The target is an HTH tetR-type domain-containing protein from Streptococcus.

Target sequence: MGTDNRKERTRQAILEAMVTCLDTQGFNEITATHLAQTAGISRSSFYTHYKDKYELIDSYQQGLFHTLEAIFDRYDGNRHSSFLEIFELLYREKLLSSLLTHNGTQEIQNFLINKVRLLIANDLAERLGKEDLSPLEKEYRSIYFSHAFFGIMQVWIKNGKQESPQYMTDFLIKMLP

Starting binder sequence: GKEEALRELIYLAKNAKTKEELQQARDAFYFYVQTAPGEDAFDDDDFKAFSHAYRNRLRELDQ

Folding the sequences together gives this model.
Amino acid sequence: MGTDNRKERTRQAILEAMVTCLDTQGFNEITATHLAQTAGISRSSFYTHYKDKYELIDSYQQGLFHTLEAIFDRYDGNRHSSFLEIFELLYREKLLSSLLTHNGTQEIQNFLINKVRLLIANDLAERLGKEDLSPLEKEYRSIYFSHAFFGIMQVWIKNGKQESPQYMTDFLIKMLP
Amino acid sequence: GKEEALRELIYLAKNAKTKEELQQARDAFYFYVQTAPGEDAFDDDDFKAFSHAYRNRLRELDQ
């Protein structure tokens, strides 16, 4: 019990150290020594959690893929519930927010964009029914909205997440046809 | 189909000799994501598998 709590606190400190490092430098320049120093732990302690920075990021991203998958699956594509929970996740998960910026990783960014694209495509097909658009035009529309929404998420993060998750959700829903 | 495409893309990532070759495999993966229709689209497990292969190879190339 106590050992598990200390290990989890150290893991969180390491994740927060990665956030700090990514704020000012690219992933390639970050070292395990710098992460440990930033986290306020020894290098030995860092290595009890991660073999290196690549395992840290891969492990975190694999967990995020599962979390995002669960959000989209739980609500069966309901746009409001899905967006709200995504914004709440972004609000509380500092490392995810950092990974969505220019110093971040394309893996999680493209995964999220793709999930949003599929959500929007399904939502519009269900709500709008028969439309005067070809299948290709519908595909480009879903791409259009998914990249636009992702851009809004990035700006929101860059500006310090000043608006609440509910505000951001309501805004994105308002922008959909 | 997508199983063959994913297998090929993971192979390219795992066997990249340089970071540039690895980046080319990554770009090909996301091109497929953006262009493959319907039932040929990569699912969540496909993303997870490629992401893992990509990061592992990047680590190897940095050593």
């Amino acid at each position: 019990m106590g050992t598990d709590n200390r290990k989890e606190r150290t893991r969180q400190a390491i994740l927060e150290a990665m956030v700090t490092c990514l704020d000012t430098q690219g992933f390639n320049e970050i070292t395990a020594t710098h992460l440990a120093q930033t986290a306020g732990i020894s290098r030995s302690s860092f290595y009890t959690h991660y073999k290196d920075k690549y395992e840290l990021i891969d492990s975190y991203q694999q967990g995020l893929f599962h979390t995002l998958e669960a959000i989209f699956d739980r609500y069966d594509g309901n746009r409001h519930s899905s967006f709200l929970e995504i914004f709440e996740l972004l609000y509380r998960e500092k490392l995810l927010s950092s990974l969505l910026t220019h110093n971040g990783t394309q893996e999680i960014q493209n995964f999220l964009i793709n999930k949003v694209r599929l959500l929007i495509a399904n939502d519009l097909a269900e709500r709008l029914g028969k439309e005067d658009l070809s299948p290709l035009e519908k595909e480009y529309r879903s791409i259009y909205f998914s990249h636009a929404f992702f851009g809004i998420m990035q700006v929101w993060i860059k500006n310090g997440k000043q608006e609440s998750p509910q505000y951001m959700t309501d805004f994105l829903i308002k922008m959909l046809p | 189909g997508k199983e063959e495409a994913l297998r090929e893309l993971i192979y390219l990532a795992k066997n990249a000799k340089t970071k540039e070759e690895l980046q080319q495999a990554r770009d090909a993966f996301y091109f497929y994501v953006q262009t493959a229709p319907g039932e040929d689209a990569f699912d969540d497990d496909d993303f997870k598998a490629f992401s893992h292969a990509y990061r592992n190879r990047l680590r190897e190339l940095d050593q």

All structures and effects on binding described here are computed predictions, not measurements.

## Variant 1: Y30E and R59V

In the starting design, the first baseline, binder Y30 on helix 2 rests against target Q106 and N110 and hydrogen-bonds to the backbone of E107. Binder R59 on helix 3 forms a salt bridge with target D52, touches target Y54 and lies near K51. Predicted binding after Y30E and R59V is weaker. The variant cannot be placed reliably on the target. Loss of either the aromatic packing or the salt bridge could be responsible.

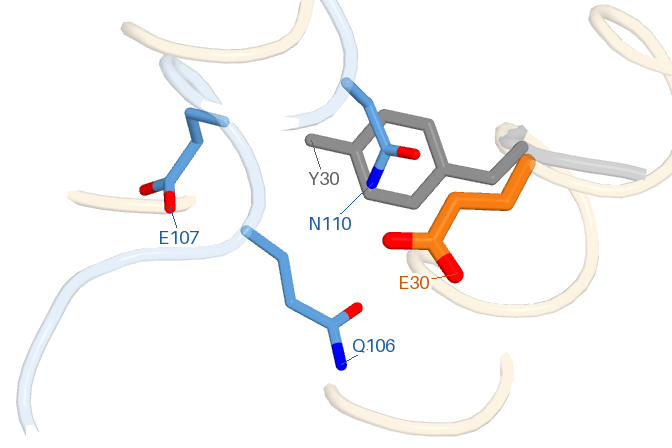
Y30E overlaid on the baseline pose, with the old side chain in gray, the new one in orange and target Q106, E107 and N110 in blue. Here and below, any dashes link polar atoms that lie close in one sampled model; some don't hold up in repeat predictions, and the text doesn't count them.

## Variant 2: R55K

Binder R55 on helix 3 lies against target D58 and forms a salt bridge with E107. Our model estimates that R55K diminishes binding. The binding pose becomes uncertain. Since lysine keeps the positive charge, the reach or flat end of arginine may matter more than charge alone.

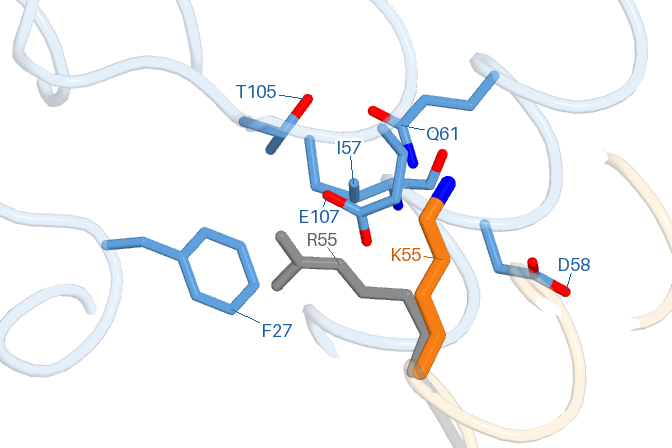
R55K overlaid on the baseline pose, among target F27, I57, D58 and E107.

## Variant 3: S51R

Binder S51 on helix 3 sits against target F65 and E107. S51R is predicted to weaken binding. No dependable arrangement of the complex emerges. Arginine is probably too large for this space, despite the acidic target residues nearby.

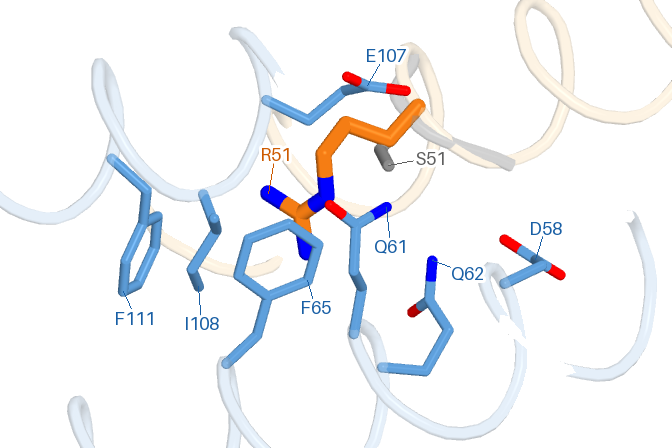
S51R overlaid on the baseline pose, among target D58, Q61, F65 and E107.

## Variant 4: R26M

Binder R26 on helix 2 touches target Q106 and hydrogen-bonds to it. Modelled binding after R26M is much stronger, and the variant becomes the baseline. M26 lies across target Q106 and E107, while binder Q23 now hydrogen-bonds to Q106. Binder D44 and F47 gain contact with target F65, although binder Y30 lets go of Q106 and E107. A shorter, uncharged side chain may let both helices settle more favorably.

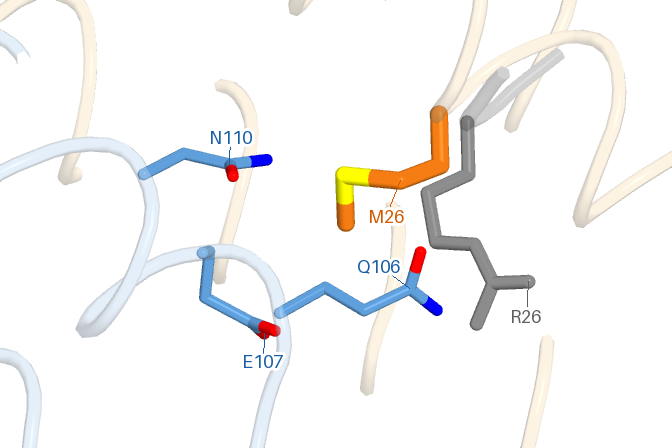
R26M beside target Q106, E107 and N110.

## Variant 5: F47K

Binder F47 on helix 3 nestles against target F65 and F111. Our model estimates that F47K greatly diminishes binding, so the baseline stands. The pose is too uncertain to assign new contacts. Lysine likely breaks up the aromatic cluster and puts a charge where it would be costly to bury.

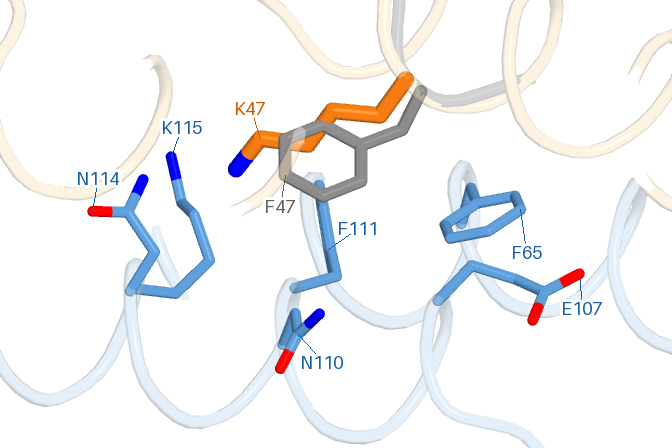
F47K overlaid on the baseline pose, near target F65, N110, F111 and N114.

## Variant 6: K48W

Binder K48 on helix 3 touches target Q62 and F65, with a backbone hydrogen bond to Q62. K48W has essentially no effect on predicted binding and is not retained. W48 preserves these contacts and reaches target D58, which binder R55 stops touching. The tolerance of such a different residue suggests that neither the charge nor extra bulk adds much here.

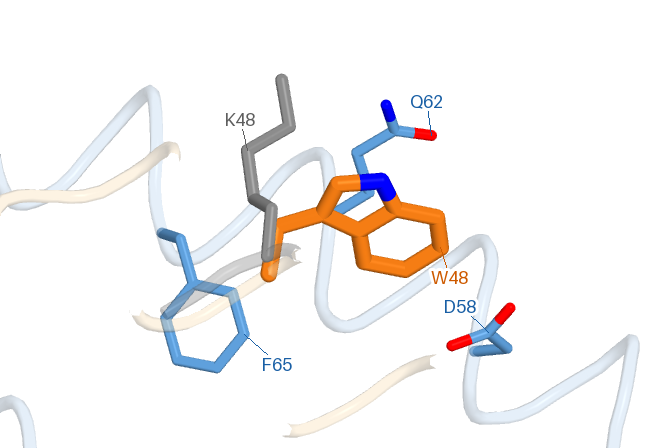
K48W beside target D58, Q62 and F65.

## Variant 7: Y30N and H52K

Binder Y30 leans on target N110, while binder H52 on helix 3 touches and hydrogen-bonds to target D58. Computed binding after Y30N and H52K is weaker, and neither is kept. N30 hydrogen-bonds to N110 and K52 forms a salt bridge with D58. However, binder D44 and F47 lose contact with target F65, and binder S51 loses a hydrogen bond to target Q61. The new polar contacts may not repay this shift along helix 3, which cannot be assigned to either mutation alone.

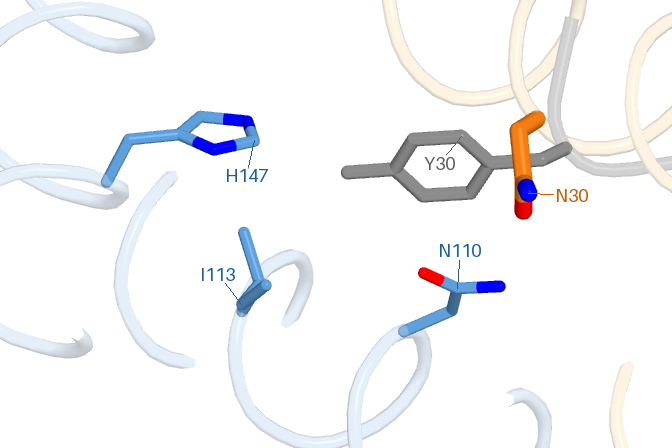
Y30N near target N110, I113 and H147.

## Variant 8: D44N and F47A

Binder D44 on helix 3 contacts target F65, F111 and the similarly charged E69, and binder F47 shares the two phenylalanines. Our model estimates that D44N with F47A diminishes binding, leaving the baseline in place. N44 hydrogen-bonds to target E69 and K115. Both new residues touch F111, but neither reaches F65. Losing the aromatic ring plausibly outweighs any relief of charge repulsion, though the two effects are not separated.

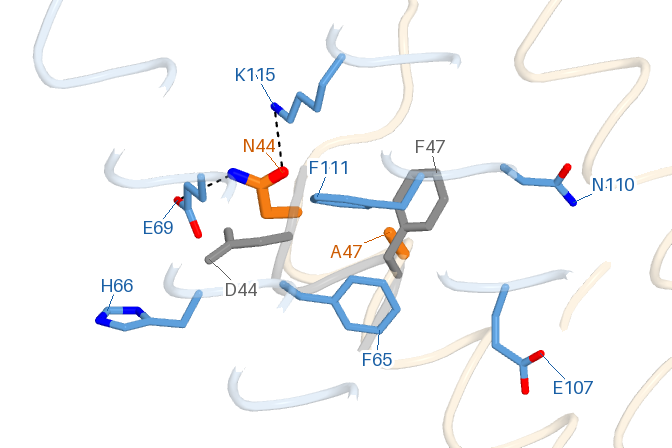
D44N and F47A among target F65, E69, F111 and K115.

## Variant 9: D44A

Binder D44, whose carboxylate lies by target F65, F111 and the acidic E69, is now mutated alone. D44A is predicted to improve binding and joins the baseline. A44 touches all three residues as well as target H66, and makes a backbone hydrogen bond with E69. Binder D45 and K48 also gain contacts with H66, and binder Y30 hydrogen-bonds to target H147. Alanine probably removes the repulsion while offering a nonpolar methyl group to the aromatic patch.

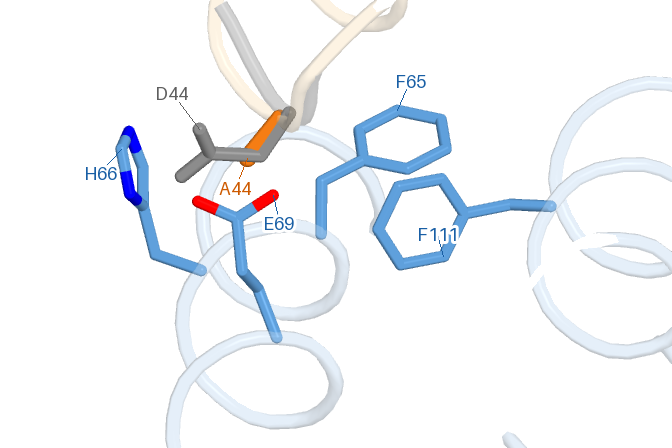
D44A beside target F65, H66, E69 and F111.

## Variant 10: H52N and Y54H

On helix 3, binder H52 touches and hydrogen-bonds to target D58, whereas binder Y54 only grazes target Q106 and E107. Predicted binding after H52N and Y54H is weaker, so both are dropped. H54 gains a hydrogen bond to E107, but N52 scarcely reaches D58, and binder K48 and S51 lose hydrogen bonds to target Q62 and E107, respectively. The loosened hold on D58 is a possible cause, although either mutation could contribute.

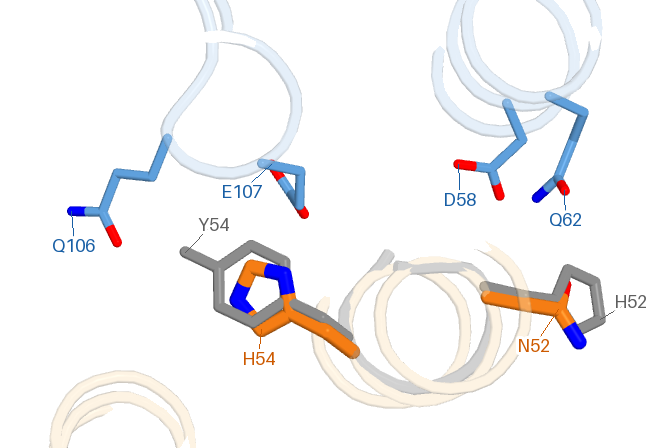
Binder mutations H52N and Y54H near target D58, Q62, Q106 and E107.

## Variant 11: Y30S

Binder Y30 rests on target N110 and hydrogen-bonds to H147. Our model estimates that Y30S boosts binding, and the mutation is carried forward. S30 trades those contacts for a hydrogen bond to N110, suggesting that a compact polar group fits better than a large ring. Asparagine forms a similar bond in variant 7, so either serine's smaller size matters or H52K masks a benefit there.

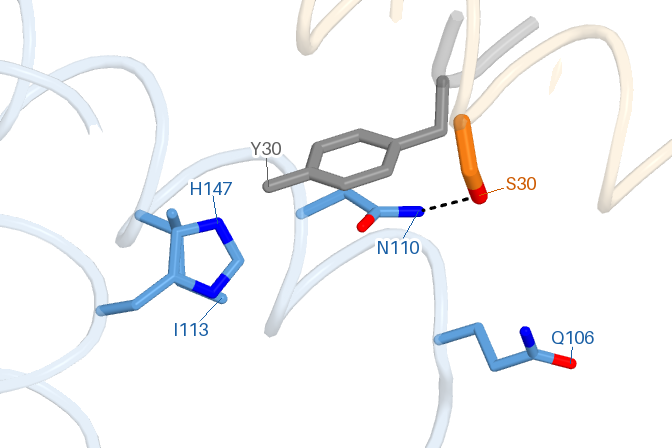
Y30S near target Q106, N110, I113 and H147.

## Variant 12: M26Q

Binder M26 lies across target Q106 and E107. M26Q has no appreciable effect on modelled binding, and methionine stays. Q26 keeps both contacts and adds a hydrogen bond to E107, while binder S51 loses its own bond to that residue. The gain from R26M therefore seems to reflect replacing arginine with a neutral, medium-sized side chain more than any need for hydrophobicity.

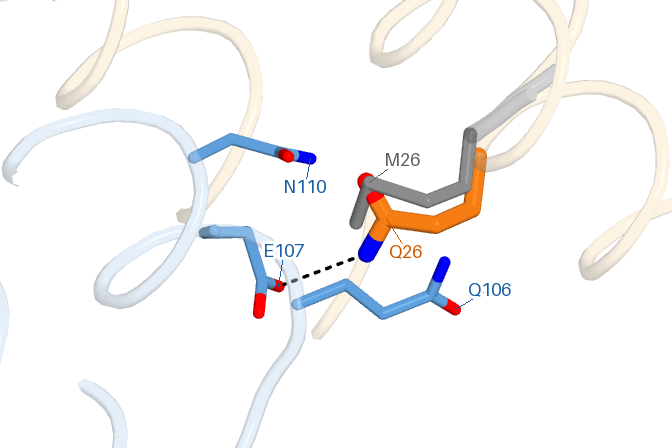
M26Q beside target Q106, E107 and N110.

## Variant 13: S51N

In this baseline, binder S51 hydrogen-bonds to target Q61 and E107 and fits against F65 and E107. Computed binding after S51N is much weaker, so serine is retained. N51 keeps the packing and hydrogen-bonds to target D58 and Q61, while binder R55 loses contact with D58. These changes hardly explain so large a drop. Together with S51R, the result suggests a site with little room beyond serine.

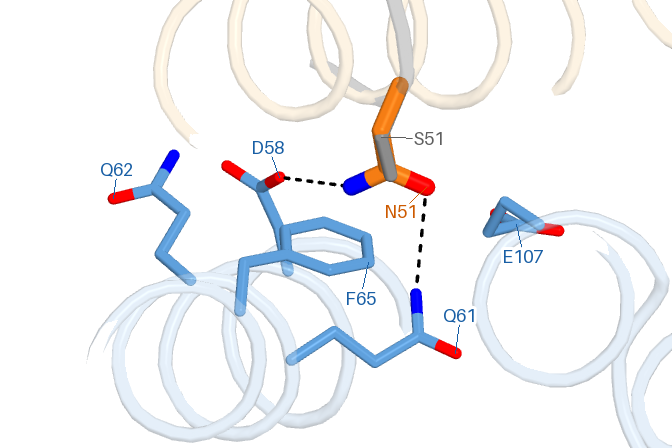
S51N among target D58, Q61, F65 and E107.

## Variant 14: D43E

Binder D43, in the loop before helix 3, makes only glancing contact with target E69 and F111. Our model estimates that D43E leaves binding about the same, and it is not adopted. E43 brings its negative charge near E69, but a peripheral side chain can probably turn toward solvent at little cost.

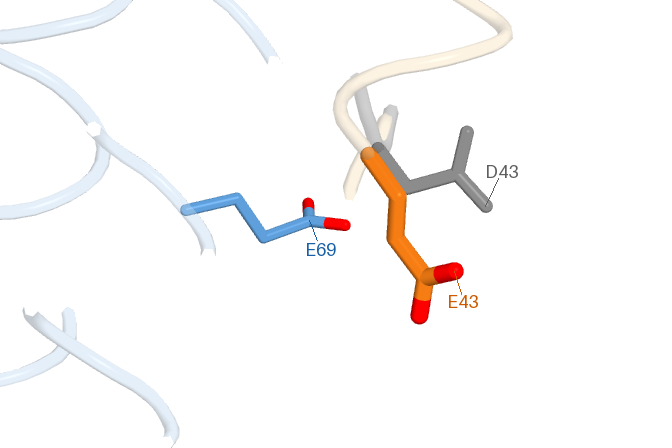
D43E near target E69.

## Variant 15: K48A and R55Y

Binder K48 contacts target Q62, F65 and H66, with a hydrogen bond to H66 and a backbone one to Q62. Binder R55 touches target D58 and T105 and forms a salt bridge with E107. Together, K48A and R55Y are predicted to improve binding, and both enter the baseline.

A48 touches only Q62, whereas Y55 spreads over target F27, Y54, I57, D58 and E107 and hydrogen-bonds to E107. Binder S51 switches its hydrogen bonding to target D58, and binder D27 gains a bond to target Q106. The tyrosine ring plausibly covers a partly hydrophobic patch while its hydroxyl keeps E107 engaged, but neither mutation is tested alone, so the gain belongs to the pair.

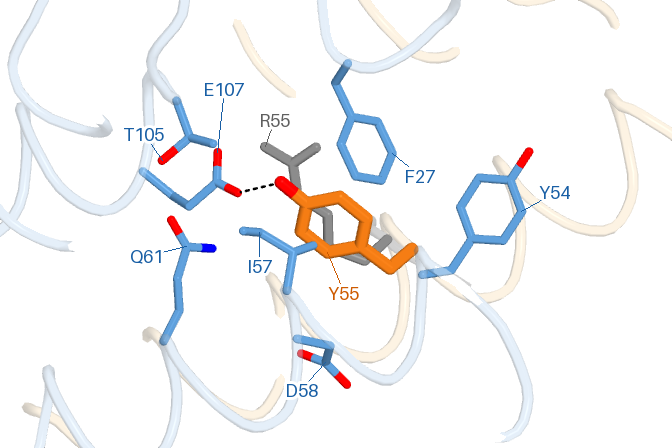
R55Y among target F27, Y54, I57, D58 and E107.

## Variant 16: A41L and F47R

Binder loop residue A41 brushes target N114 and L118, and binder F47 sits against target F65, N110 and F111. Predicted binding after A41L and F47R is much weaker, and the baseline is unchanged. L41 makes fuller contact with N114 and L118, and R47 still touches both phenylalanines. However, binder A44 loses target F111, and binder D27 and Y55 lose their hydrogen bonds to the target. Given F47K, a charge in the aromatic patch is the likelier cause, though A41L may contribute.

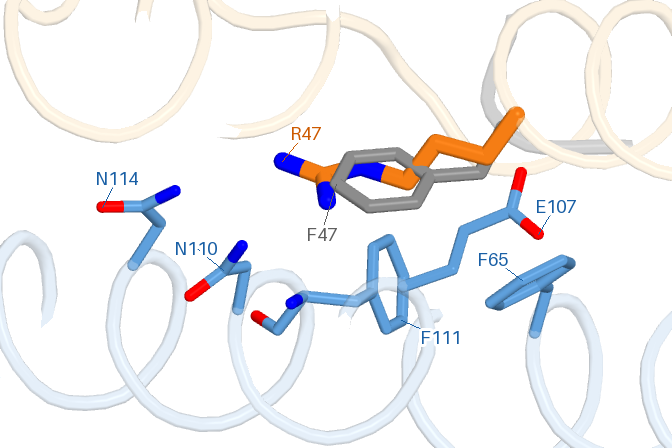
F47R near target F65, N110, F111 and N114.

## Variant 17: V33Y and H52M

Binder V33 on helix 2 lies against target N110 and N114, and binder H52 hydrogen-bonds to target D58. Our model estimates that V33Y with H52M sharply diminishes binding, so neither is kept. Y33 retains the packing and adds a hydrogen bond to N110, while M52 has only a backbone hydrogen bond with D58. Binder Q34 loses its bond to N110, and binder A36 its backbone bond to target R117. Tyrosine may crowd the end of helix 2, and methionine lacks the polar ring of histidine. Either could account for the loss.

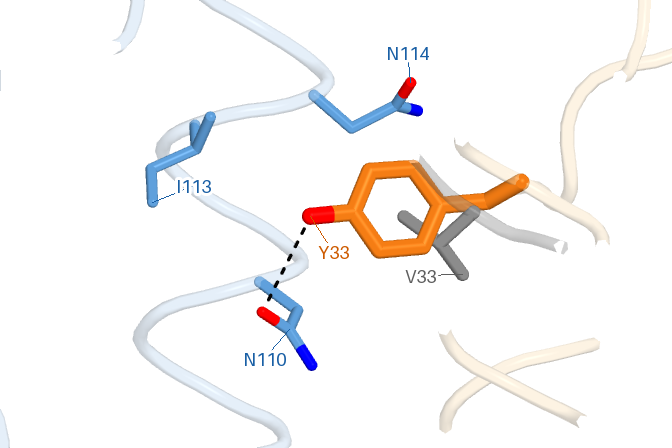
V33Y beside target N110, I113 and N114.

## Variant 18: Q23D

Binder Q23 on helix 2 hydrogen-bonds to target Q106. Q23D has essentially no effect on computed binding, and glutamine stays. D23 makes no consistent contact with the target, and Q106 bonds to binder S30 in place of binder D27. Q106 appears to change partners easily, which would make any one of these bonds dispensable.

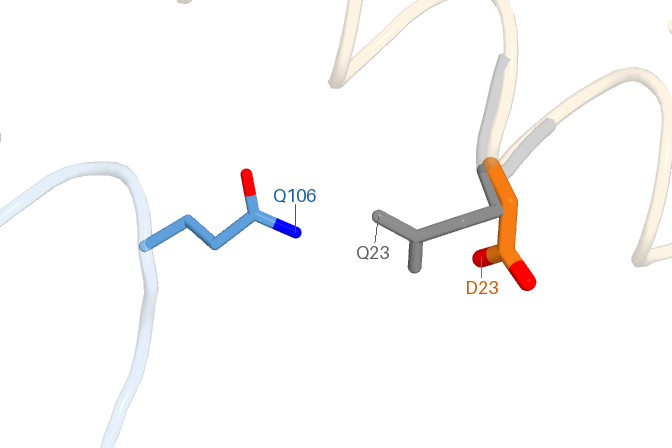
Q23D near target Q106.

## Resulting design and target preferences

The best design overall is variant 15, which carries R26M, Y30S, D44A, K48A and R55Y. Its interface is modelled with confidence, and its predicted binding is much stronger than that of the starting design.

Final binder sequence: GKEEALRELIYLAKNAKTKEELQQAMDAFSFYVQTAPGEDAFDADDFAAFSHAYYNRLRELDQ

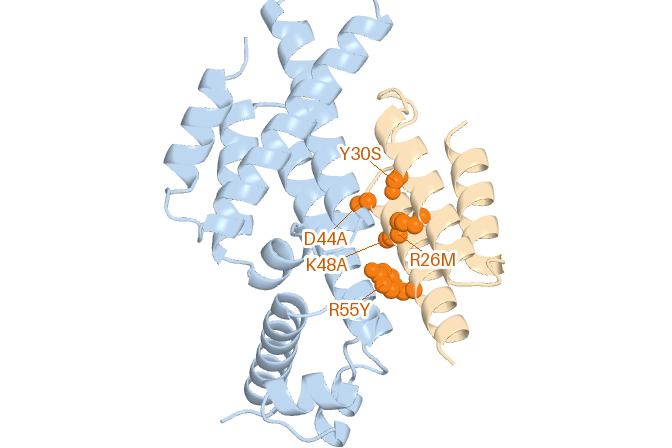
The final complex, with the target in pale blue, the binder in pale orange and side chains that differ from the start as orange spheres.

The predictions favor a binder whose helix 3 covers two nonpolar patches on the target. At target F65 and F111, they favor phenylalanine at binder position 47 and a small, uncharged alanine at 44, next to target E69. At target F27, Y54 and I57, they favor tyrosine at binder position 55, tested together with alanine at the tolerant position 48. Between the patches, a small serine at 51 and a histidine at 52 hydrogen-bond to target D58, although the support for histidine comes only from double mutations. Binder L58, R59 and D62 extend the modelled interface around target Y54, but their individual contributions are untested.

On helix 2, which faces the polar target residues Q106, E107 and N110, the predictions favor a neutral, medium-sized methionine or glutamine at binder position 26 and a compact serine at 30. Valine remains the cautious choice at 33, while the changes tried at 23 and 43 matter little.

The predictions argue against positive charge at binder position 47, larger side chains at 51, arginine at 26, aspartate at 44 and lysine at 55. They also suggest that an added hydrogen bond or salt bridge is a poor trade for disturbed packing on the target's aromatic residues.